# Reading an antibody interface with acylphosphatase

The target is an acylphosphatase from Bacillales: MLRQHMIVYGHVQGVGFRQYTKQTALRHSVQGWVRNRPDGTVEIDAQGTEEKMKQFVKSIQLGSPASQVERIEVSTRKPEENSRSFTIRY

The starting binder is an antibody Fv: VH: QVQLVQSGAEVKKPGSSVKVSCKASGGIFKNDTISWVRQAPGQGLEYLGWIIFFYDVNKYNEKFKGRVTITADKSTSTAYMELSSLRSEDTAVYYCARDGYYPGNSGAFDYWGQGTMVTVSS VL: DVVMTQSPLSLPVTLGQPASISCRSSQSLLRADGNSYLYWFQQRPGQSPRRLIYKASNRDSGVPDRFSGSGSGTDFTLKISRVEAEDVGVYYCMQDMHGPITFGQGTKLEIK

Co-folded model of the target and the binder:
Amino acid sequence: MLRQHMIVYGHVQGVGFRQYTKQTALRHSVQGWVRNRPDGTVEIDAQGTEEKMKQFVKSIQLGSPASQVERIEVSTRKPEENSRSFTIRY
Amino acid sequence: QVQLVQSGAEVKKPGSSVKVSCKASGGIFKNDTISWVRQAPGQGLEYLGWIIFFYDVNKYNEKFKGRVTITADKSTSTAYMELSSLRSEDTAVYYCARDGYYPGNSGAFDYWGQGTMVTVSS
Amino acid sequence: DVVMTQSPLSLPVTLGQPASISCRSSQSLLRADGNSYLYWFQQRPGQSPRRLIYKASNRDSGVPDRFSGSGSGTDFTLKISRVEAEDVGVYYCMQDMHGPITFGQGTKLEIK
Repeated sequence: MLRQHMIVYGHVQGVGFRQYTKQTALRHSVQGWVRNRPDGTVEIDAQGTEEKMKQFVKSIQLGSPASQVERIEVSTRKPEENSRSFTIRY
Repeated sequence: QVQLVQSGAEVKKPGSSVKVSCKASGGIFKNDTISWVRQAPGQGLEYLGWIIFFYDVNKYNEKFKGRVTITADKSTSTAYMELSSLRSEDTAVYYCARDGYYPGNSGAFDYWGQGTMVTVSS
Repeated sequence: DVVMTQSPLSLPVTLGQPASISCRSSQSLLRADGNSYLYWFQQRPGQSPRRLIYKASNRDSGVPDRFSGSGSGTDFTLKISRVEAEDVGVYYCMQDMHGPITFGQGTKLEIK
């Protein structure tokens, strides 16, 4: 189980990116949450198997149709026990 | 601590390709980004693109899309930049650098490789 | 692409005197977090670039305190309070707010 905190830079707010991230996470059995930050970035806290996380991050880089992902900064966090869903936080 | 060691200088003919390596030592973290920047003789710096080492996720500067390929080999902690269809204008020193700034990541371009001179001539 | 314009492009300075380098961006580098995503690098002759300043005004560890950065939005300045012989080289500003990353043309600092 691998937990990653990600900050996504680019044209990523107001373009359906959070909903895309949630749908992508559910498809890859990835748990956690996504939110818009006041600075115009998107913050993701995501957890899954290493293989699922690789698939998830590749999909995040591709982004939603209207988005443009320019950078992704990633840091590792201690995995949470009993995490079972992926949500959008406001 | 972190060191980025690049492959040696290369002389290439127009129309060929070059592949420059950048080996990280002193520990590259799985989430670290390696960026590529070039500098033509007597000129400034030009950004080529980036890769996240562990995920093999990359983004290219659109000026070079179609000619540049950036890859990583996690088992050797080595990033690669390949530039195809070389022209004389591609003569430059090519640098790798660690890229990105955020409080869990030590920031954009905080460590640079020593550079690799690529000379394109007939 | 965001255009980064430095001035002057050539800066001869007498040892011990101050030096000032201007950098202007064609678009605001200010993010809602209050930071301007503007960086300064020094490239000494024959060496790789070295980061001096991150996010407009933050000096890197190991960088002498005679170096300072200021500015916000579109207009930025790198200052050297007292130029030393080791400061010879080319100085670049860089923006990391808008894709792709772009650099200024460079300012060559020389001792008179």

The site spans target strands, neighboring helical residues and a loop. Heavy-chain CDR-H2 lies against target K54, V57 and Q61, light-chain CDR-L1 meets target Y9 and D39, and an aspartate from each antibody chain pairs with target R71. Residues are numbered sequentially along each chain.

All structures and effects here are computed predictions, not measurements. Each mutant is built from, and compared with, the incumbent, the best design so far.

## Around target D39 and Q4

What does light-chain R31K do? The mutant is expected to be a weaker binder. The arginine touches target Y9 and D39 and hydrogen-bonds to the D39 backbone. The lysine mutant cannot be placed reliably, but positive charge alone seems not to replace those contacts.

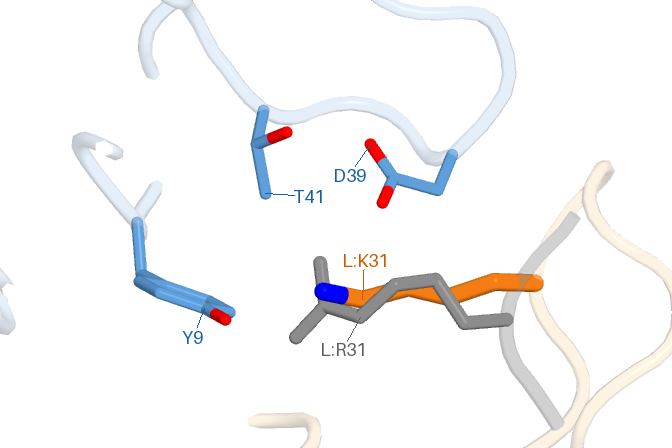
Light-chain R31K is shown with the old side chain gray, the new one orange, and target Y9, D39 and T41 blue. In every panel, a dashed line is a polar contact in that particular model; only those that persist from model to model count as bonds in the text.

What about reversing the charge with light-chain R31D? This is predicted to diminish binding sharply. No dependable structure shows why, though in this background the loop may rely on the arginine's hold on target D39.

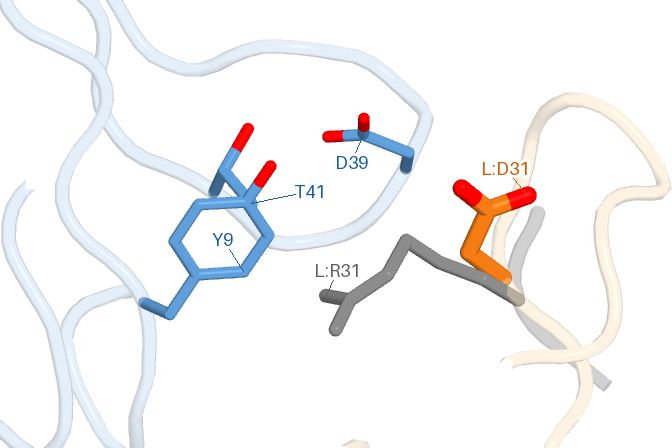
Light-chain R31D is overlaid on the earlier pose, near target Y9, D39 and T41.

How does heavy-chain Y55F fare? Predicted binding diminishes. The tyrosine rests against target K54 and V57 and hydrogen-bonds to target Q4. The mutant's pose is uncertain, but phenylalanine lacks the hydroxyl that probably makes that bond.

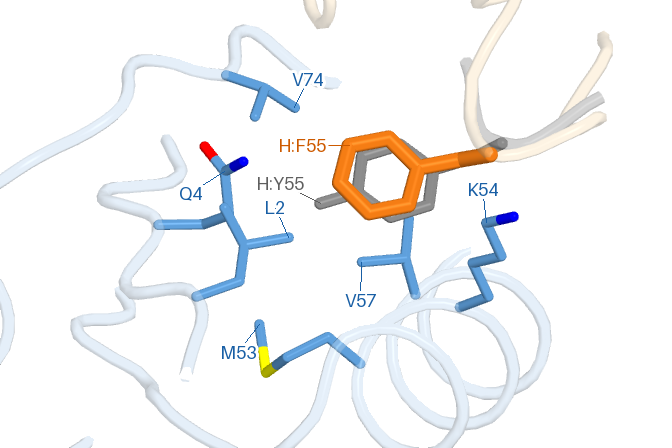
Heavy-chain Y55F appears among target Q4, M53, K54 and V57.

What if heavy-chain Y101N accompanies light-chain R31D? A much weaker binder is expected. Heavy-chain Y101, in CDR-H3, only grazes target E73, and the new contacts are unresolved. Since R31D is already costly alone, the effect of Y101N stays unknown.

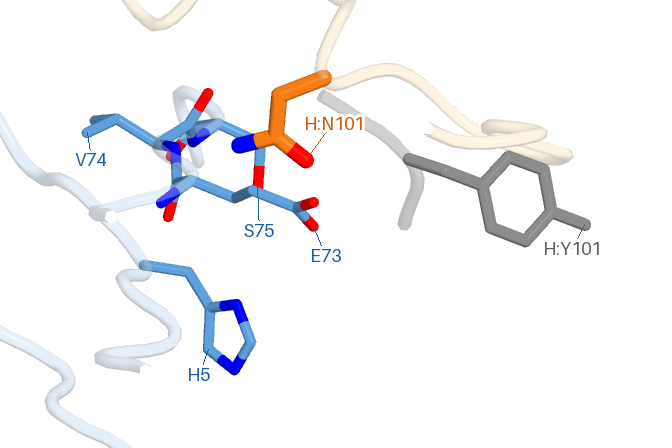
Heavy-chain Y101N is overlaid on the earlier pose, beside target E73, V74 and S75.

## The target's strands and helical flank

What happens with light-chain Y37R? It is predicted to boost binding greatly, and this mutant becomes the incumbent. The CDR-L1 tyrosine has no consistent target contact, whereas arginine forms a salt bridge with target E73. That pairing apparently outweighs the nearby positive charge of target R71. Elsewhere, heavy-chain Y55 gains contact with target M53, and heavy-chain K59 with target E70.

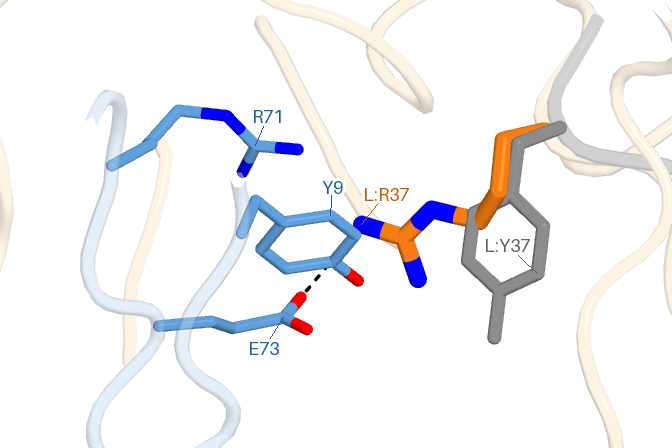
Light-chain Y37R is shown with target Y9, R71 and E73, the old binder overlaid on the new pose.

How do heavy-chain I52P and F54L affect things? The mutant is expected to be a far weaker binder, and its placement is unreliable. In the incumbent's CDR-H2, I52 brushes target I72 and V74, while F54 lies against target L2, E50 and K54. Proline might distort the loop, or leucine might cover less surface.

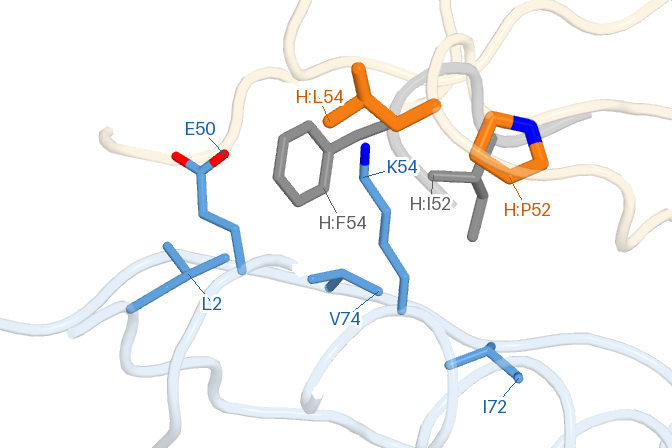
Heavy-chain I52P and F54L are overlaid on the earlier pose, with target L2, E50, K54, I72 and V74.

What comes of heavy-chain N31D with N58D? Together they are predicted to diminish binding greatly. Position 31, in CDR-H1, loses its hydrogen bond to target Q4 and now touches target V74 and S75 while bonding to the T76 backbone. Position 58 keeps its backbone bond to target Q61. Losing an amide donor or adding negative charge could be responsible.

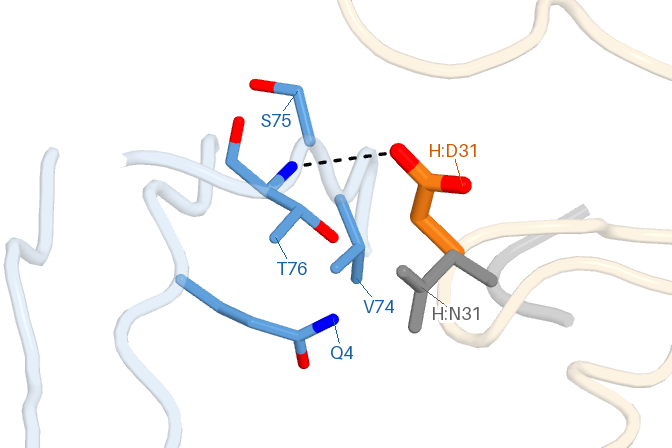
Heavy-chain N31D sits beside target Q4, V74, S75 and T76.

What about heavy-chain F29S with G104D? A weaker binder is expected. Neither position touches the target consistently, before or after, so the effect is probably indirect. Heavy-chain Y55 loses its packing against target Q4 and M53, perhaps because the loops shift.

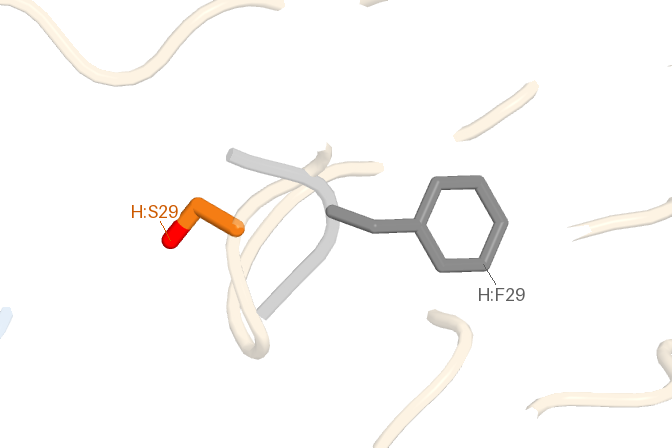
Heavy-chain F29S is shown with no target residue close enough to draw.

## The light-chain loops and their heavy-chain companions

What follows from light-chain D96W and M97Y in CDR-L3? The pair is predicted to diminish binding. Tryptophan contacts target Y9 and R71 but gives up the aspartate's salt bridge to R71. Tyrosine keeps the methionine's contact with target Y9 and bonds to the D39 backbone. Light-chain R37 also loses its bridge to target E73, suggesting that aromatic contact does not repay the lost charge pairs.

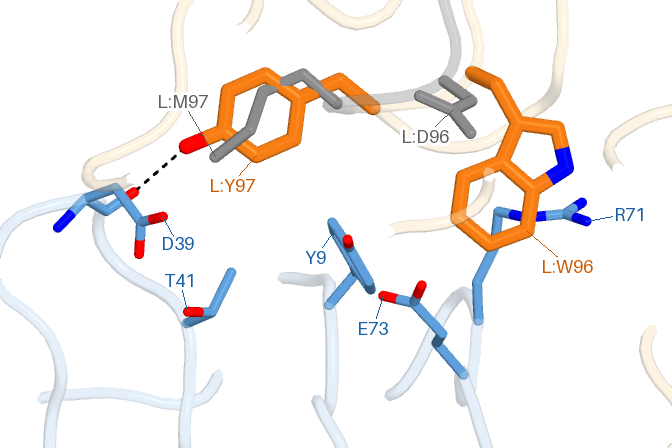
Light-chain D96W and M97Y face target Y9, D39, R71 and E73.

How does light-chain A32M compare? It is expected to be a weaker binder. Methionine retains alanine's contacts with target R37 and D39, including a backbone hydrogen bond, and adds target P38. These contacts do not explain the decline.

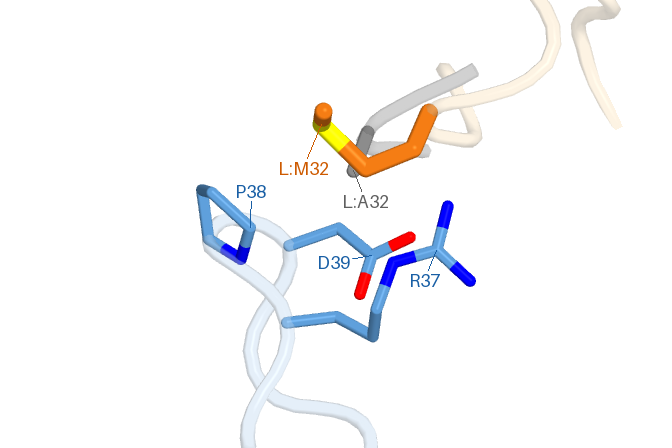
Light-chain A32M lies beside target R37, P38 and D39.

What if heavy-chain N31S is paired with light-chain R31D? This mutant is expected to be a stronger binder, and both mutations enter the incumbent. Serine trades hydrogen bonds to target Q4 and T76 for contact with V74. Aspartate gives up the arginine's contact with target I7 and salt bridge to D39, while light-chain D33 gains a bridge to target R37.

Light-chain R31D is costly in the starting design, so context matters. With light-chain R37 holding target E73, the arginine at 31 may be dispensable, and removing it may relieve repulsion from target R37. Neither mutation can be credited alone.

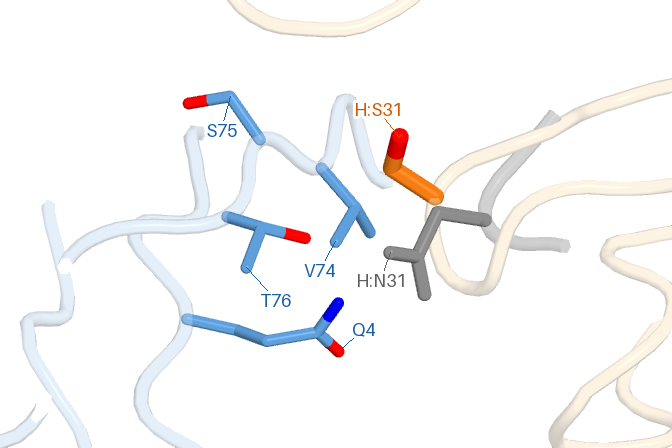
Heavy-chain N31S is shown near target Q4, V74, S75 and T76.

Where do heavy-chain D56G and light-chain D31E lead? Predicted binding diminishes steeply, and no trustworthy pose emerges. The original aspartates only skim target K58 and D39, respectively, so their contacts explain little. Glycine may loosen CDR-H2, or the longer glutamate may fit poorly.

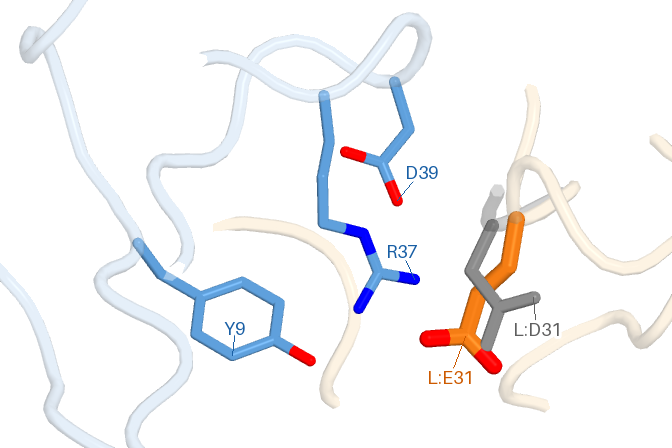
Light-chain D31E is overlaid on the earlier pose, near target Y9, R37 and D39.

## The surface from target L2 to T76

What do heavy-chain F54L and Y55L do together? They are expected to make a much weaker binder. Leucine 54 keeps target L2 but loses E50 and K54. Leucine 55 keeps target K54 and V57 but loses M53 and the hydrogen bonds to Q4 and K58. Hydrophobicity alone seems a poor substitute for the rings' reach and the tyrosine hydroxyl.

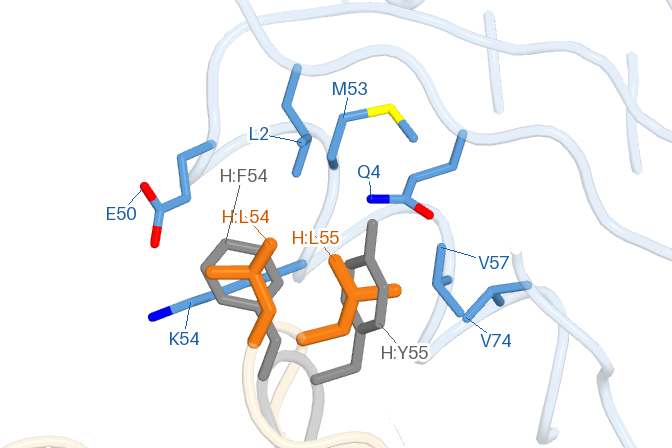
Heavy-chain F54L and Y55L appear with target L2, Q4, E50, M53, K54 and V57.

And heavy-chain S31Y with light-chain P100Q? Predicted binding is about the same, so the incumbent stays. Tyrosine exchanges contact with target V74 for L2, Q4 and a hydrogen bond to E50, while glutamine loses the proline's faint contact with target E70. Gains and losses may cancel.

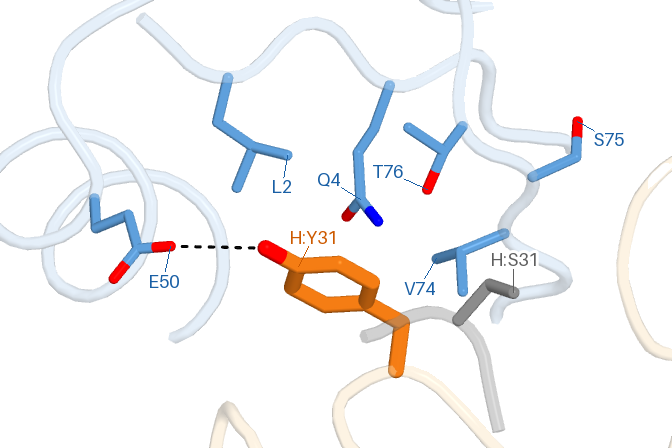
Heavy-chain S31Y is shown among target L2, Q4, E50 and V74.

What results from heavy-chain Y102N with light-chain R37Y? The combination is predicted to diminish binding severely. In the incumbent, heavy-chain Y102 touches target T76, and light-chain R37 hydrogen-bonds to target Y9 and pairs with E73. The new arrangement is uncertain. Losing that salt bridge fits the earlier Y37R result, though Y102N may contribute.

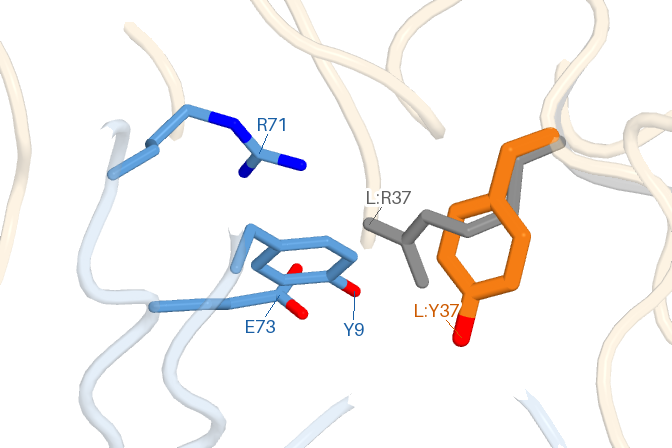
Light-chain R37Y is overlaid on the earlier pose, with target Y9, R71 and E73.

How do heavy-chain S31N and F53P fare? They are predicted to boost binding, and both join the incumbent. Asparagine keeps serine's contact with target V74, adds S75 and restores the hydrogen bonds to Q4 and T76. Position 53 has no stable target contact in either form, so any effect of proline may come through loop shape. Their contributions cannot be separated.

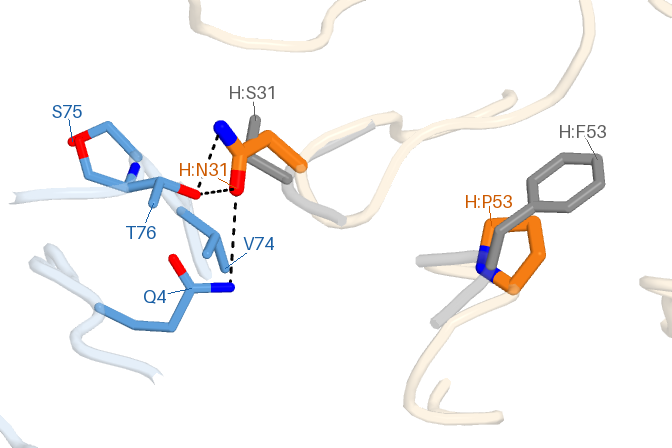
Heavy-chain S31N and F53P are shown with target Q4, V74, S75 and T76.

## The whole interface

The best design overall carries light-chain R31D and Y37R and heavy-chain F53P, and is expected to be a far stronger binder than the start: VH: QVQLVQSGAEVKKPGSSVKVSCKASGGIFKNDTISWVRQAPGQGLEYLGWIIPFYDVNKYNEKFKGRVTITADKSTSTAYMELSSLRSEDTAVYYCARDGYYPGNSGAFDYWGQGTMVTVSS VL: DVVMTQSPLSLPVTLGQPASISCRSSQSLLDADGNSRLYWFQQRPGQSPRRLIYKASNRDSGVPDRFSGSGSGTDFTLKISRVEAEDVGVYYCMQDMHGPITFGQGTKLEIK

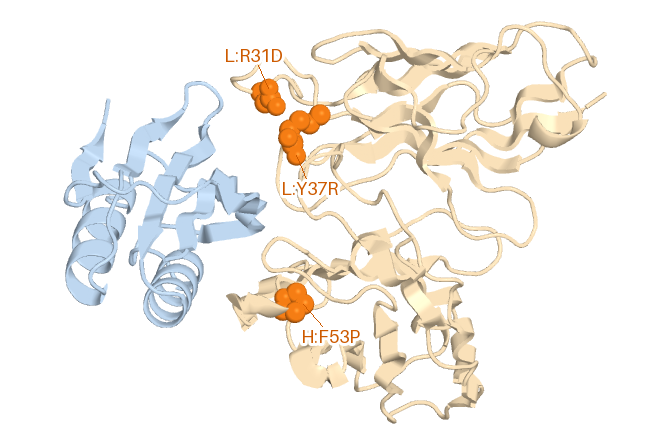
The final complex shows the target in pale blue, the binder in pale orange, and side chains that differ from the start as orange spheres.

On the light chain, the predictions favor complementary charges. The clearest case is arginine at 37 for target E73, accompanied by aspartate at 96 for target R71 and at 33 for target R37. Alanine is preferred to methionine at light-chain 32, and aspartate at light-chain 31 appears in favored designs only alongside light-chain R37.

On the heavy chain, they favor aromatic F54 and Y55 against the helical flank, with Y55 and N31 hydrogen-bonding to target Q4, although position 31 accepts some alternatives. Heavy-chain W50 and V57 also support the modelled interface but are never varied. The predictions argue against swapping both CDR-H2 rings at 54 and 55 for leucine, removing the Y55 hydroxyl, or trading the salt bridges to target R71 and E73 for aromatic bulk.